Side-chain swaps in an antibody Fv against a Brevibacillus SCP2 domain-containing protein

Target, the SCP2 domain-containing protein from Brevibacillus: MTVQETMAALADKINANPAGLEGLRAVFHFQLKDSGLFQITFSENAVSVVEGGPDEAACILEMSDSNFIKLVRGELNPTMAFMMGKLKVKGDLGLSLKLQSILQKYQ

Starting Fv, with VH and VL each numbered sequentially: VH: EVQLVQSGAELKKPGESLKISCKASGYRSTNYRIVWVRQMPGEGLEWMGSIYVSDSDTRYSLSFEGRVTFSVDKSTTTAYLQWSSLKVSDSAIYYCARNFRVIYAKGLKDPWGQGTLVTVSS VL: DIVMTQSPSSLSASVGDRVTITCRASQSIGSYLNWYQQKPGKAPKVLIYAASRLNSGIPSRFSGSGSGSHFTLTISSLQPEDFATYYCQEDPSPYRLTFGQGTKVEIK

A model of the two together, with the target as the first chain:
């Protein structure tokens, strides 16, 4: 699966049953090594995904495309990836932890 | 809410210069492109090119390269479209729009500017 | 450049009719295609993105389908407010944006 397909599939799962969001309102940027910049927005008990970064993000996550796909699949330990420098976080670290919790609910 | 507000209609003569604006309001990111689109009277939509707001990286369509200039003031989030010497054939409506690819959206809005009518006649 | 070709260029229809508009890309573009509606004197409005996903606030009588190089916009039961010109557009690449030539839907 491509990064775009992985993001679309994740968004489908979340929007079909958004209770796991617990009212999160935030904009995230994902800077992926080969695929570039993506924006994931949580608002109004829903999620949206675009290529680019049209809105200001409170949290920016940087990683390789393959590590992103593994992260979404639950095949990457996010704590170890962060400690090893495979996952870099800029901005609100608390939001990054909240995002990790959400991803686990939809794996 | 993001809005794109374009400058008002222009009535010009051939050979005059012109600069029209597209102001993005209601957001603070610069990580997107502003595209310019021409629509001649009774015609379809024609892509002119784009400019990336954060670094002014500019791309022109082959039809417009060398004929217009794009610029952006990121402190005011305003994009500009400029001619050094207008021709009667430049008479058209000019739209600006935010350019980003939607992968999955629920409730996303895709704002275009309202258009700027440029009339060039002697 | 990718050429986007719409068919038909115009059509006449009555309220309640099912209307189908097609768009072909000169190269495969996956599902990265949008559909726009434009009324006279107004800016274009996004109806469909990613070939088949309905934009917020757009009535469910609008639907899109297709992938690769062949795409369809369908209006299941035409309403008075649907008389307009419709454009397909390849979803923005980093540097390019191409429109079809448009399809004018007129009242019969």

All structures and outcomes here are computed, and none has been confirmed by experiment.

Round 1. What does VH F100L/Y104L do to the starting design? Prediction: computed binding goes down. VH F100 rests against target V50 and P54, while VH Y104 lies along target helix residues A11, D12 and N15 and hydrogen-bonds to D12. Leucine has neither a ring nor a hydroxyl, which may matter, but the variant cannot be placed reliably, so its contacts are unknown. The starting design remains the running best.

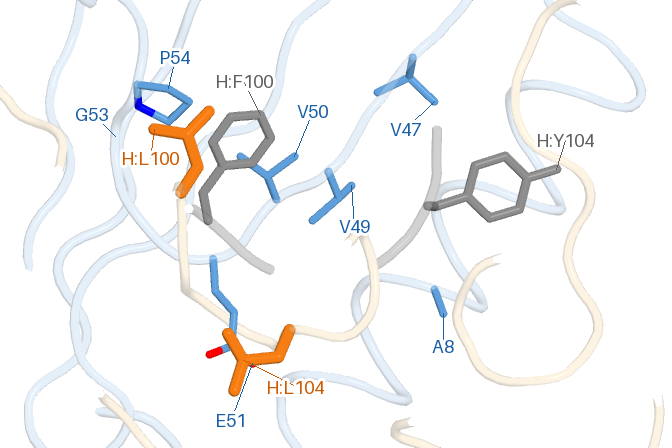
VH F100L/Y104L laid onto the earlier pose near target V49, V50 and P54, with old side chains gray, new ones orange and target residues blue. Throughout, dashed lines are the polar contacts of just the one model drawn; the description keeps to bonds found in a majority of the models.

Round 2. How does VH I103V/Y104W fare together with VL Y32M? Prediction: the swaps impair binding. VH I103 contacts target A8, V49 and E51, and VL Y32 just grazes target Q4. Valine offers less nonpolar surface, and tryptophan may crowd the helix, though no dependable pose emerges to test either idea. The swaps are dropped.

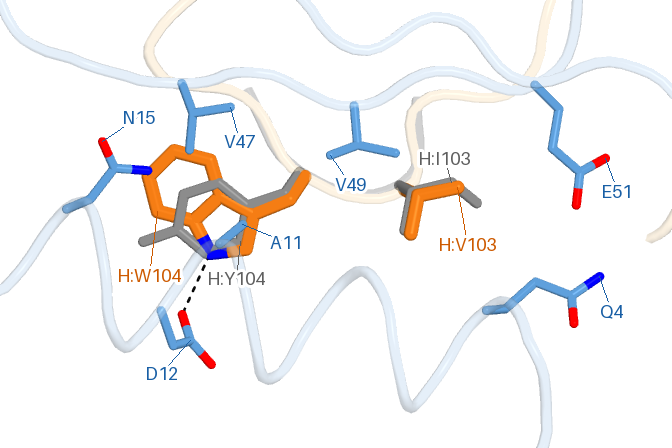
VH I103V/Y104W beside target A11, D12, N15, V49 and E51.

Round 3. What follows from VH R28V/Y104V? Prediction: computed binding rises sharply. VH V104 gives up the hydrogen bond to target D12, settles against target A8 and A11, and keeps the backbone bond to target V49. A compact nonpolar side chain plausibly suits those two alanines. VH V28 loses arginine's salt bridge to target E56, but new backbone bonds join VH Y27 to target E56 and VH S29 to target P54, suggesting a better-seated CDR-H1. Neither swap can be credited alone, and both enter the running best.

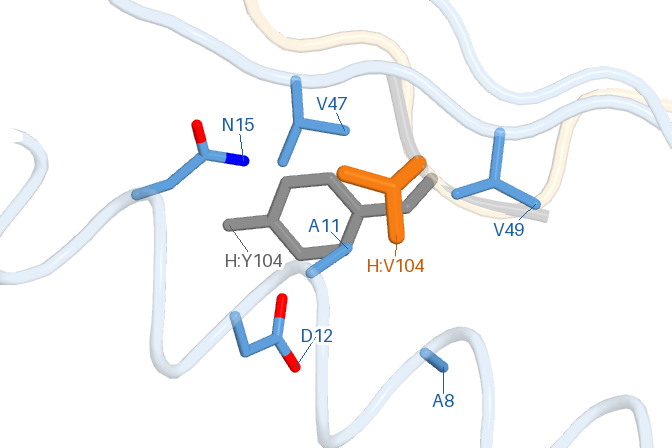
VH Y104V with target A8, A11, D12, N15 and V49.

Round 4. What happens with VH L108Y/D110N plus VL L97W? Prediction: modelled affinity decreases. VH L108 only brushes target S48 and V50, and tyrosine leans more firmly on S48. The other two positions make no lasting target contact before or after, while VH R98 stops packing against target P54. These small shifts do not clearly explain the decline, and the running best stands.

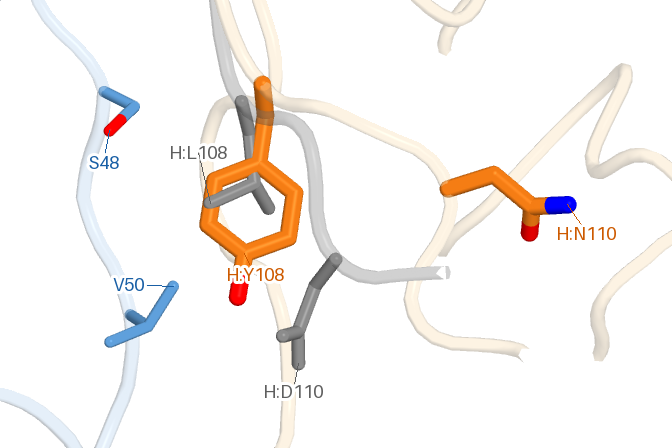
VH L108Y/D110N with target S48 and V50.

Round 5. How does binding respond to VH S29W/N31T/K106N? Prediction: it is strongly impaired. VH S29 hydrogen-bonds to the backbone of target G53 and P54, VH N31 touches target L37 and G53, and VH K106 meets target N15. Bulky tryptophan probably cannot stand in for serine's small hydroxyl against this loop, but the variant's placement is uncertain and any of the swaps could contribute. None is kept.

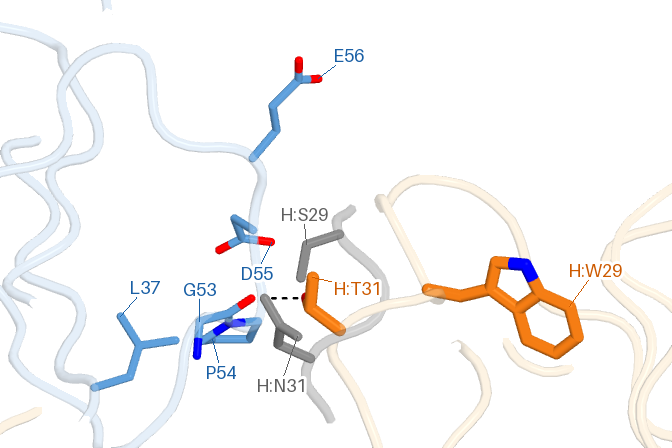
VH S29W/N31T near target L37 and G53 through E56.

Round 6. What is the effect of VH V28A/V102S/G107L? Prediction: computed binding drops steeply. VH V102 sits against target V50, whereas VH V28 skims the target loop and VH G107 skims target A46. Serine may spoil the nonpolar valine pairing, and replacing glycine may restrict the shape of CDR-H3. Without a trustworthy pose, both remain inferences. The running best is unchanged.

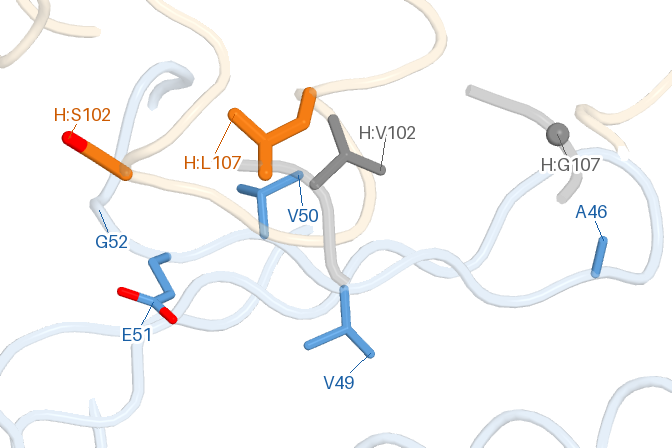
VH V102S/G107L laid onto the earlier pose, with target A46, V49, V50 and E51.

Round 7. Where does VH N31F/Y32R take the design? Prediction: expected affinity decreases greatly. VH R32 still meets target P54, as tyrosine does, but VH F31 loses the contacts with target L37 and G53. Hydrogen bonds also disappear between VH Y27 and target E56, and from VH S29 and R98 to target P54. The pair seems to loosen the hold on the whole loop and is discarded.

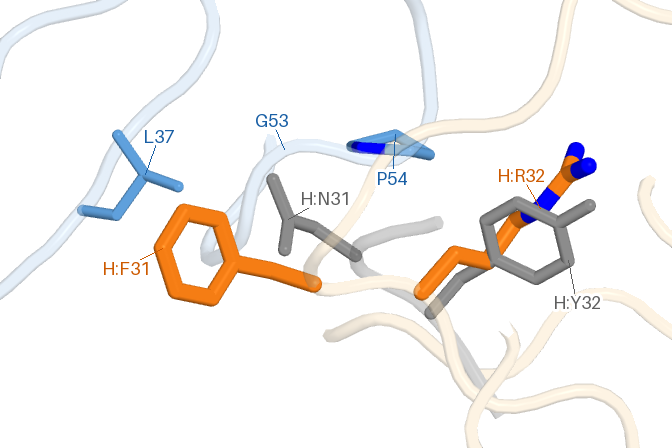
VH N31F/Y32R beside target L37, G53 and P54.

Round 8. What comes of VH R98A/I103Y? Prediction: binding is severely impaired. VH R98 forms a salt bridge with target D55 and a hydrogen bond to the target P54 backbone, neither of which an alanine side chain can supply. VH I103 nestles among target A8, F38, V49 and E51, where tyrosine may be too large. The variant finds no convincing pose and is set aside.

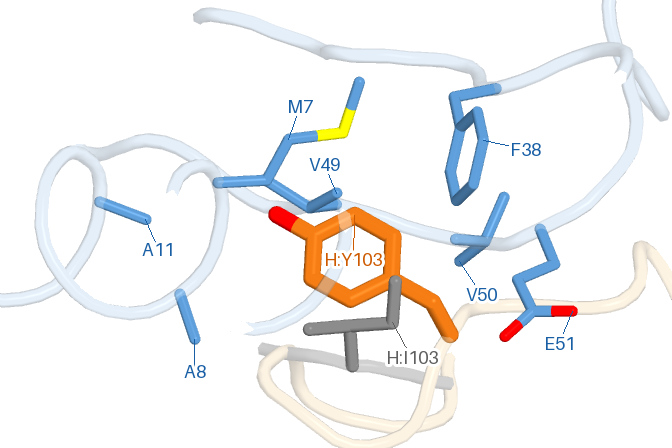
VH I103Y laid onto the earlier pose among target A8, F38, V49 and E51.

Round 9. How does VH V28E/V104E compare with the running best? Prediction: computed binding goes far down. VH position 28 lies near target D55 and E56, and VH position 104 faces target A8 and A11, close to D12. Glutamates could be repelled at both sites, and burying a charge against alanines is usually costly. The new contacts cannot be assigned with confidence. Both valines stay.

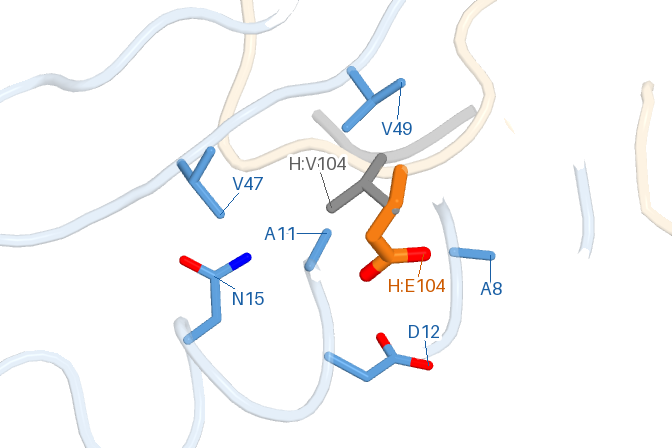
VH V104E with target A8, A11, D12 and V49.

Round 10. What does VH S29K/K106E change? Prediction: modelled affinity falls by a wide margin. VH K29 keeps the backbone-to-backbone bond with target P54 and lies against target D55 and E56, but it forms no salt bridge and loses serine's side-chain hydrogen bonds. VH E106 still touches target N15, yet brings negative charge toward a helix that carries target D12. Either could be costly, and neither is carried forward.

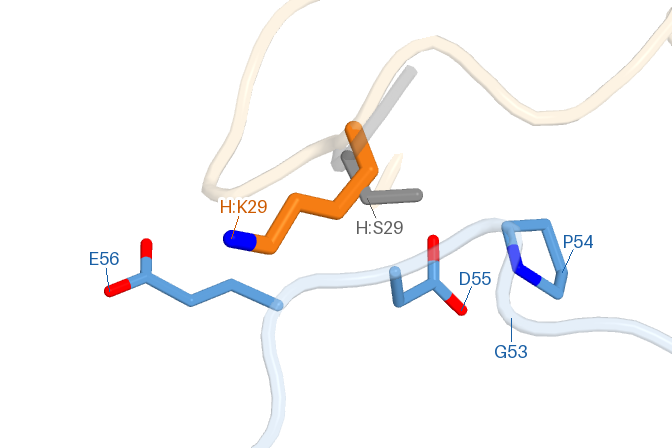
VH S29K beside target G53, P54, D55 and E56.

Round 11. What results from VH V28R/V104Y/K106P? Prediction: a large loss of computed binding. Two swaps undo round 3, presumably surrendering its gain, including valine's fit against target A8 and A11. Proline replaces the lysine that touches target N15 and constrains the CDR-H3 backbone. Its share cannot be separated, and the variant's pose is unresolved. The running best holds.

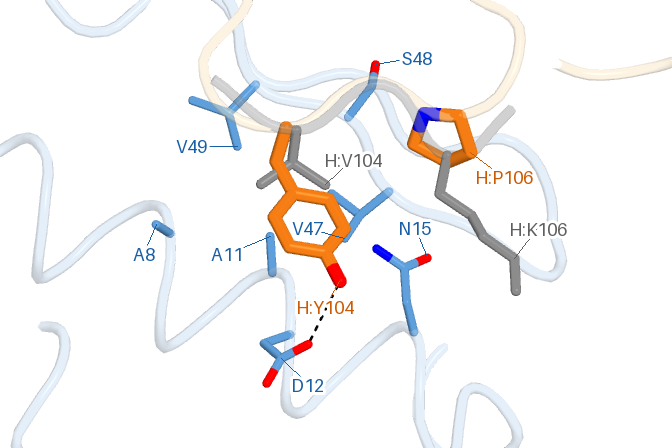
VH V104Y/K106P with target A8, A11, D12, N15 and S48.

Round 12. What if VH S29K is paired with VL R53H? Prediction: expected affinity is much lower. VH K29 again lacks serine's side-chain bonds to target G53 and P54. VL R53 forms a salt bridge with target D12, whereas the shorter, mostly neutral histidine makes no stable contact. Every replacement of VH S29 so far accompanies a large decline, which suggests that serine matters, although it is never swapped alone. Both swaps are rejected.

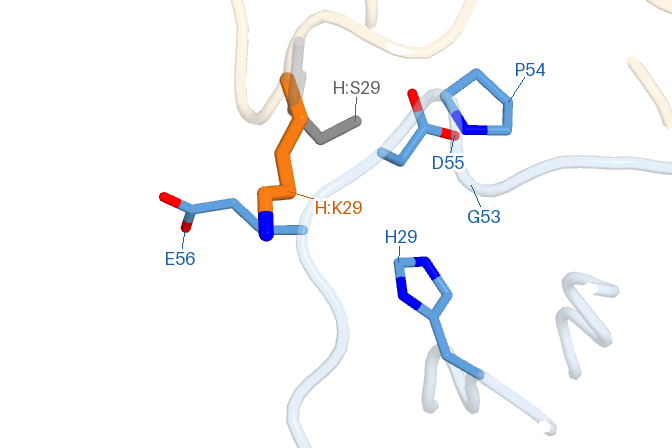
VH S29K with target H29 and G53 through E56.

Round 13. How does the design respond to VH S54G/L108Y with VL Y95S? Prediction: computed binding goes up. VH Y108 covers target S48 and V50 and hydrogen-bonds to target D55, linking strand and loop where leucine makes only glancing contact. The other two positions have no persistent target contact in either form. Tyrosine is a plausible contributor, but in round 4, with different partners, it lacks the D55 bond and the design declines. VH R98 loses its packing against target P54 in both rounds, so that loss seems tolerable. All three swaps join the running best.

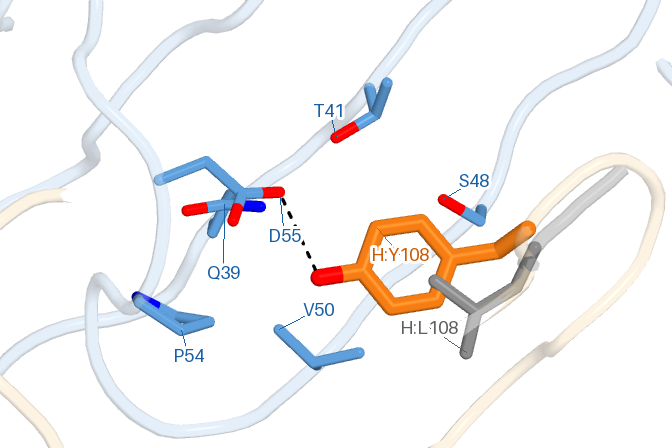
VH L108Y with target S48, V50, P54 and D55.

Round 14. What does VH D55N/D110N bring? Prediction: binding is heavily impaired. Neither position steadily touches the target, as aspartate or as neutral asparagine. Even so, target D55 loses its hydrogen bond from VH Y108 and its contact with VH S29, while VH V104 gains contact with target V49. Round 4 also includes VH D110N and lacks that hydrogen bond, hinting that VH D110 helps shape CDR-H3. Both aspartates are retained.

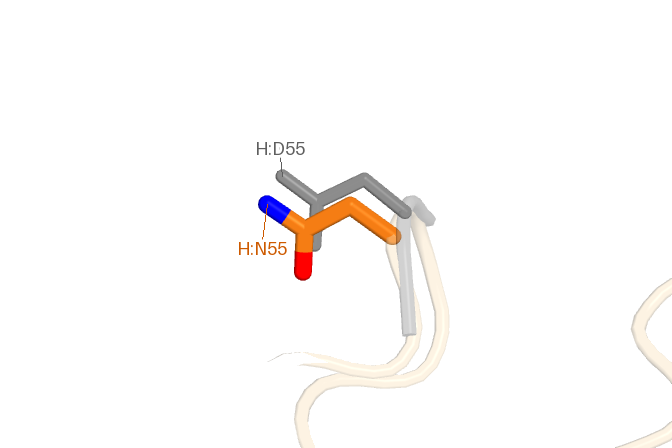
VH D55N, with no target residue close enough to be drawn.

Round 15. How does VH F100L/V104L turn out? Prediction: modelled affinity decreases markedly. Leucine removes the flat VH F100 ring from target V50 and P54 and lengthens the side chain facing target A8 and A11. As in round 1, the two leucines yield no reliable pose. Shape may count as well as nonpolar character, but the pair is never separated. The running best is kept.

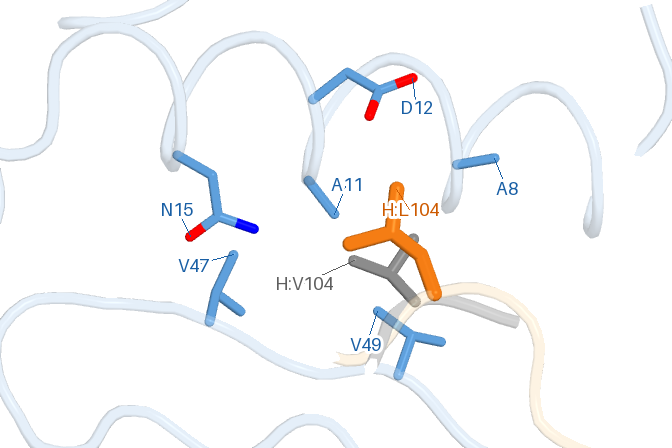
VH V104L near target A8, A11, D12 and V49.

Round 16. What is the outcome of VH Y27I/F100Y/Y108K? Prediction: computed binding goes down sharply. VH I27 preserves the backbone bond to target E56 and adds packing there, and VH Y100 still meets target V50 and P54. VH K108, however, loses all of tyrosine's contacts with target S48, V50 and D55. That is the likeliest cause, apparently outweighing new contacts from VH R98 to target P54 and VH K106 to target S48. The swaps are not adopted.

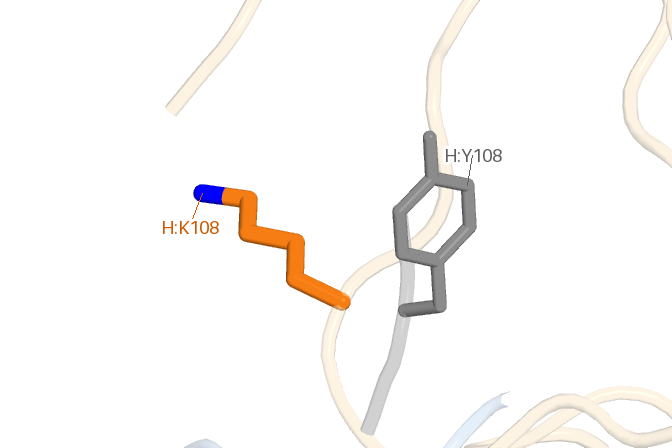
VH Y108K, with the old binder laid onto the new pose and no target residue near enough to be drawn.

The overall best is the round 13 design, which carries VH R28V/S54G/Y104V/L108Y and VL Y95S and is predicted to bind far better than the start.

Its sequence: VH: EVQLVQSGAELKKPGESLKISCKASGYVSTNYRIVWVRQMPGEGLEWMGSIYVGDSDTRYSLSFEGRVTFSVDKSTTTAYLQWSSLKVSDSAIYYCARNFRVIVAKGYKDPWGQGTLVTVSS VL: DIVMTQSPSSLSASVGDRVTITCRASQSIGSYLNWYQQKPGKAPKVLIYAASRLNSGIPSRFSGSGSGSHFTLTISSLQPEDFATYYCQEDPSPSRLTFGQGTKVEIK

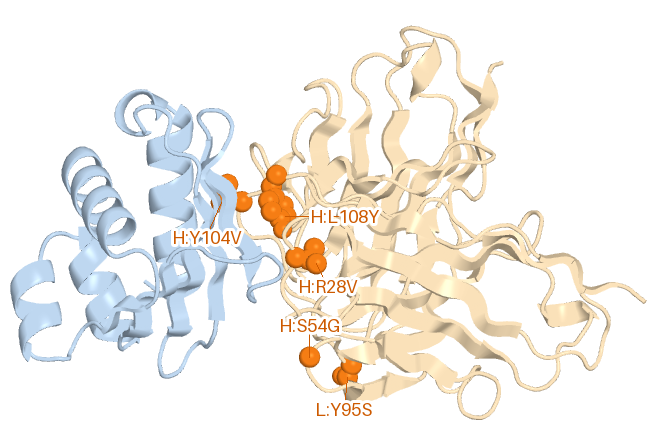
The whole final complex, with the target pale blue, the binder pale orange and side chains that differ from the start as orange spheres.

The predictions favor a binder whose CDR-H3 pairs with the target strand, through backbone bonds from VH R101 to target E51 and from VH I103 and V104 to target V49. Around this they favor a ring at VH 100, nonpolar branched side chains at VH 102 and 103, and a compact valine at VH 104 facing the helix alanines. Tyrosine at VH 108 appears useful when it can also reach target D55.

Along the target loop from G53 to E56, the preferred design keeps small, polar VH S29 and N31 beside VH V28, with hydrogen bonds from VH Y27 and S29 to the target backbone. Arginines meet the acidic residues: VH R98 with target D55, VH R101 with target E51, and VL R53 with target D12.

The predictions disfavor bulk at VH 29, 31, 103 and 104, acidic side chains at VH 28, 104 and 106, lysine at VH 108, and the loss of VH R98, VL R53 or possibly VH D110. Since every round combines swaps, each of these single-position preferences is an inference.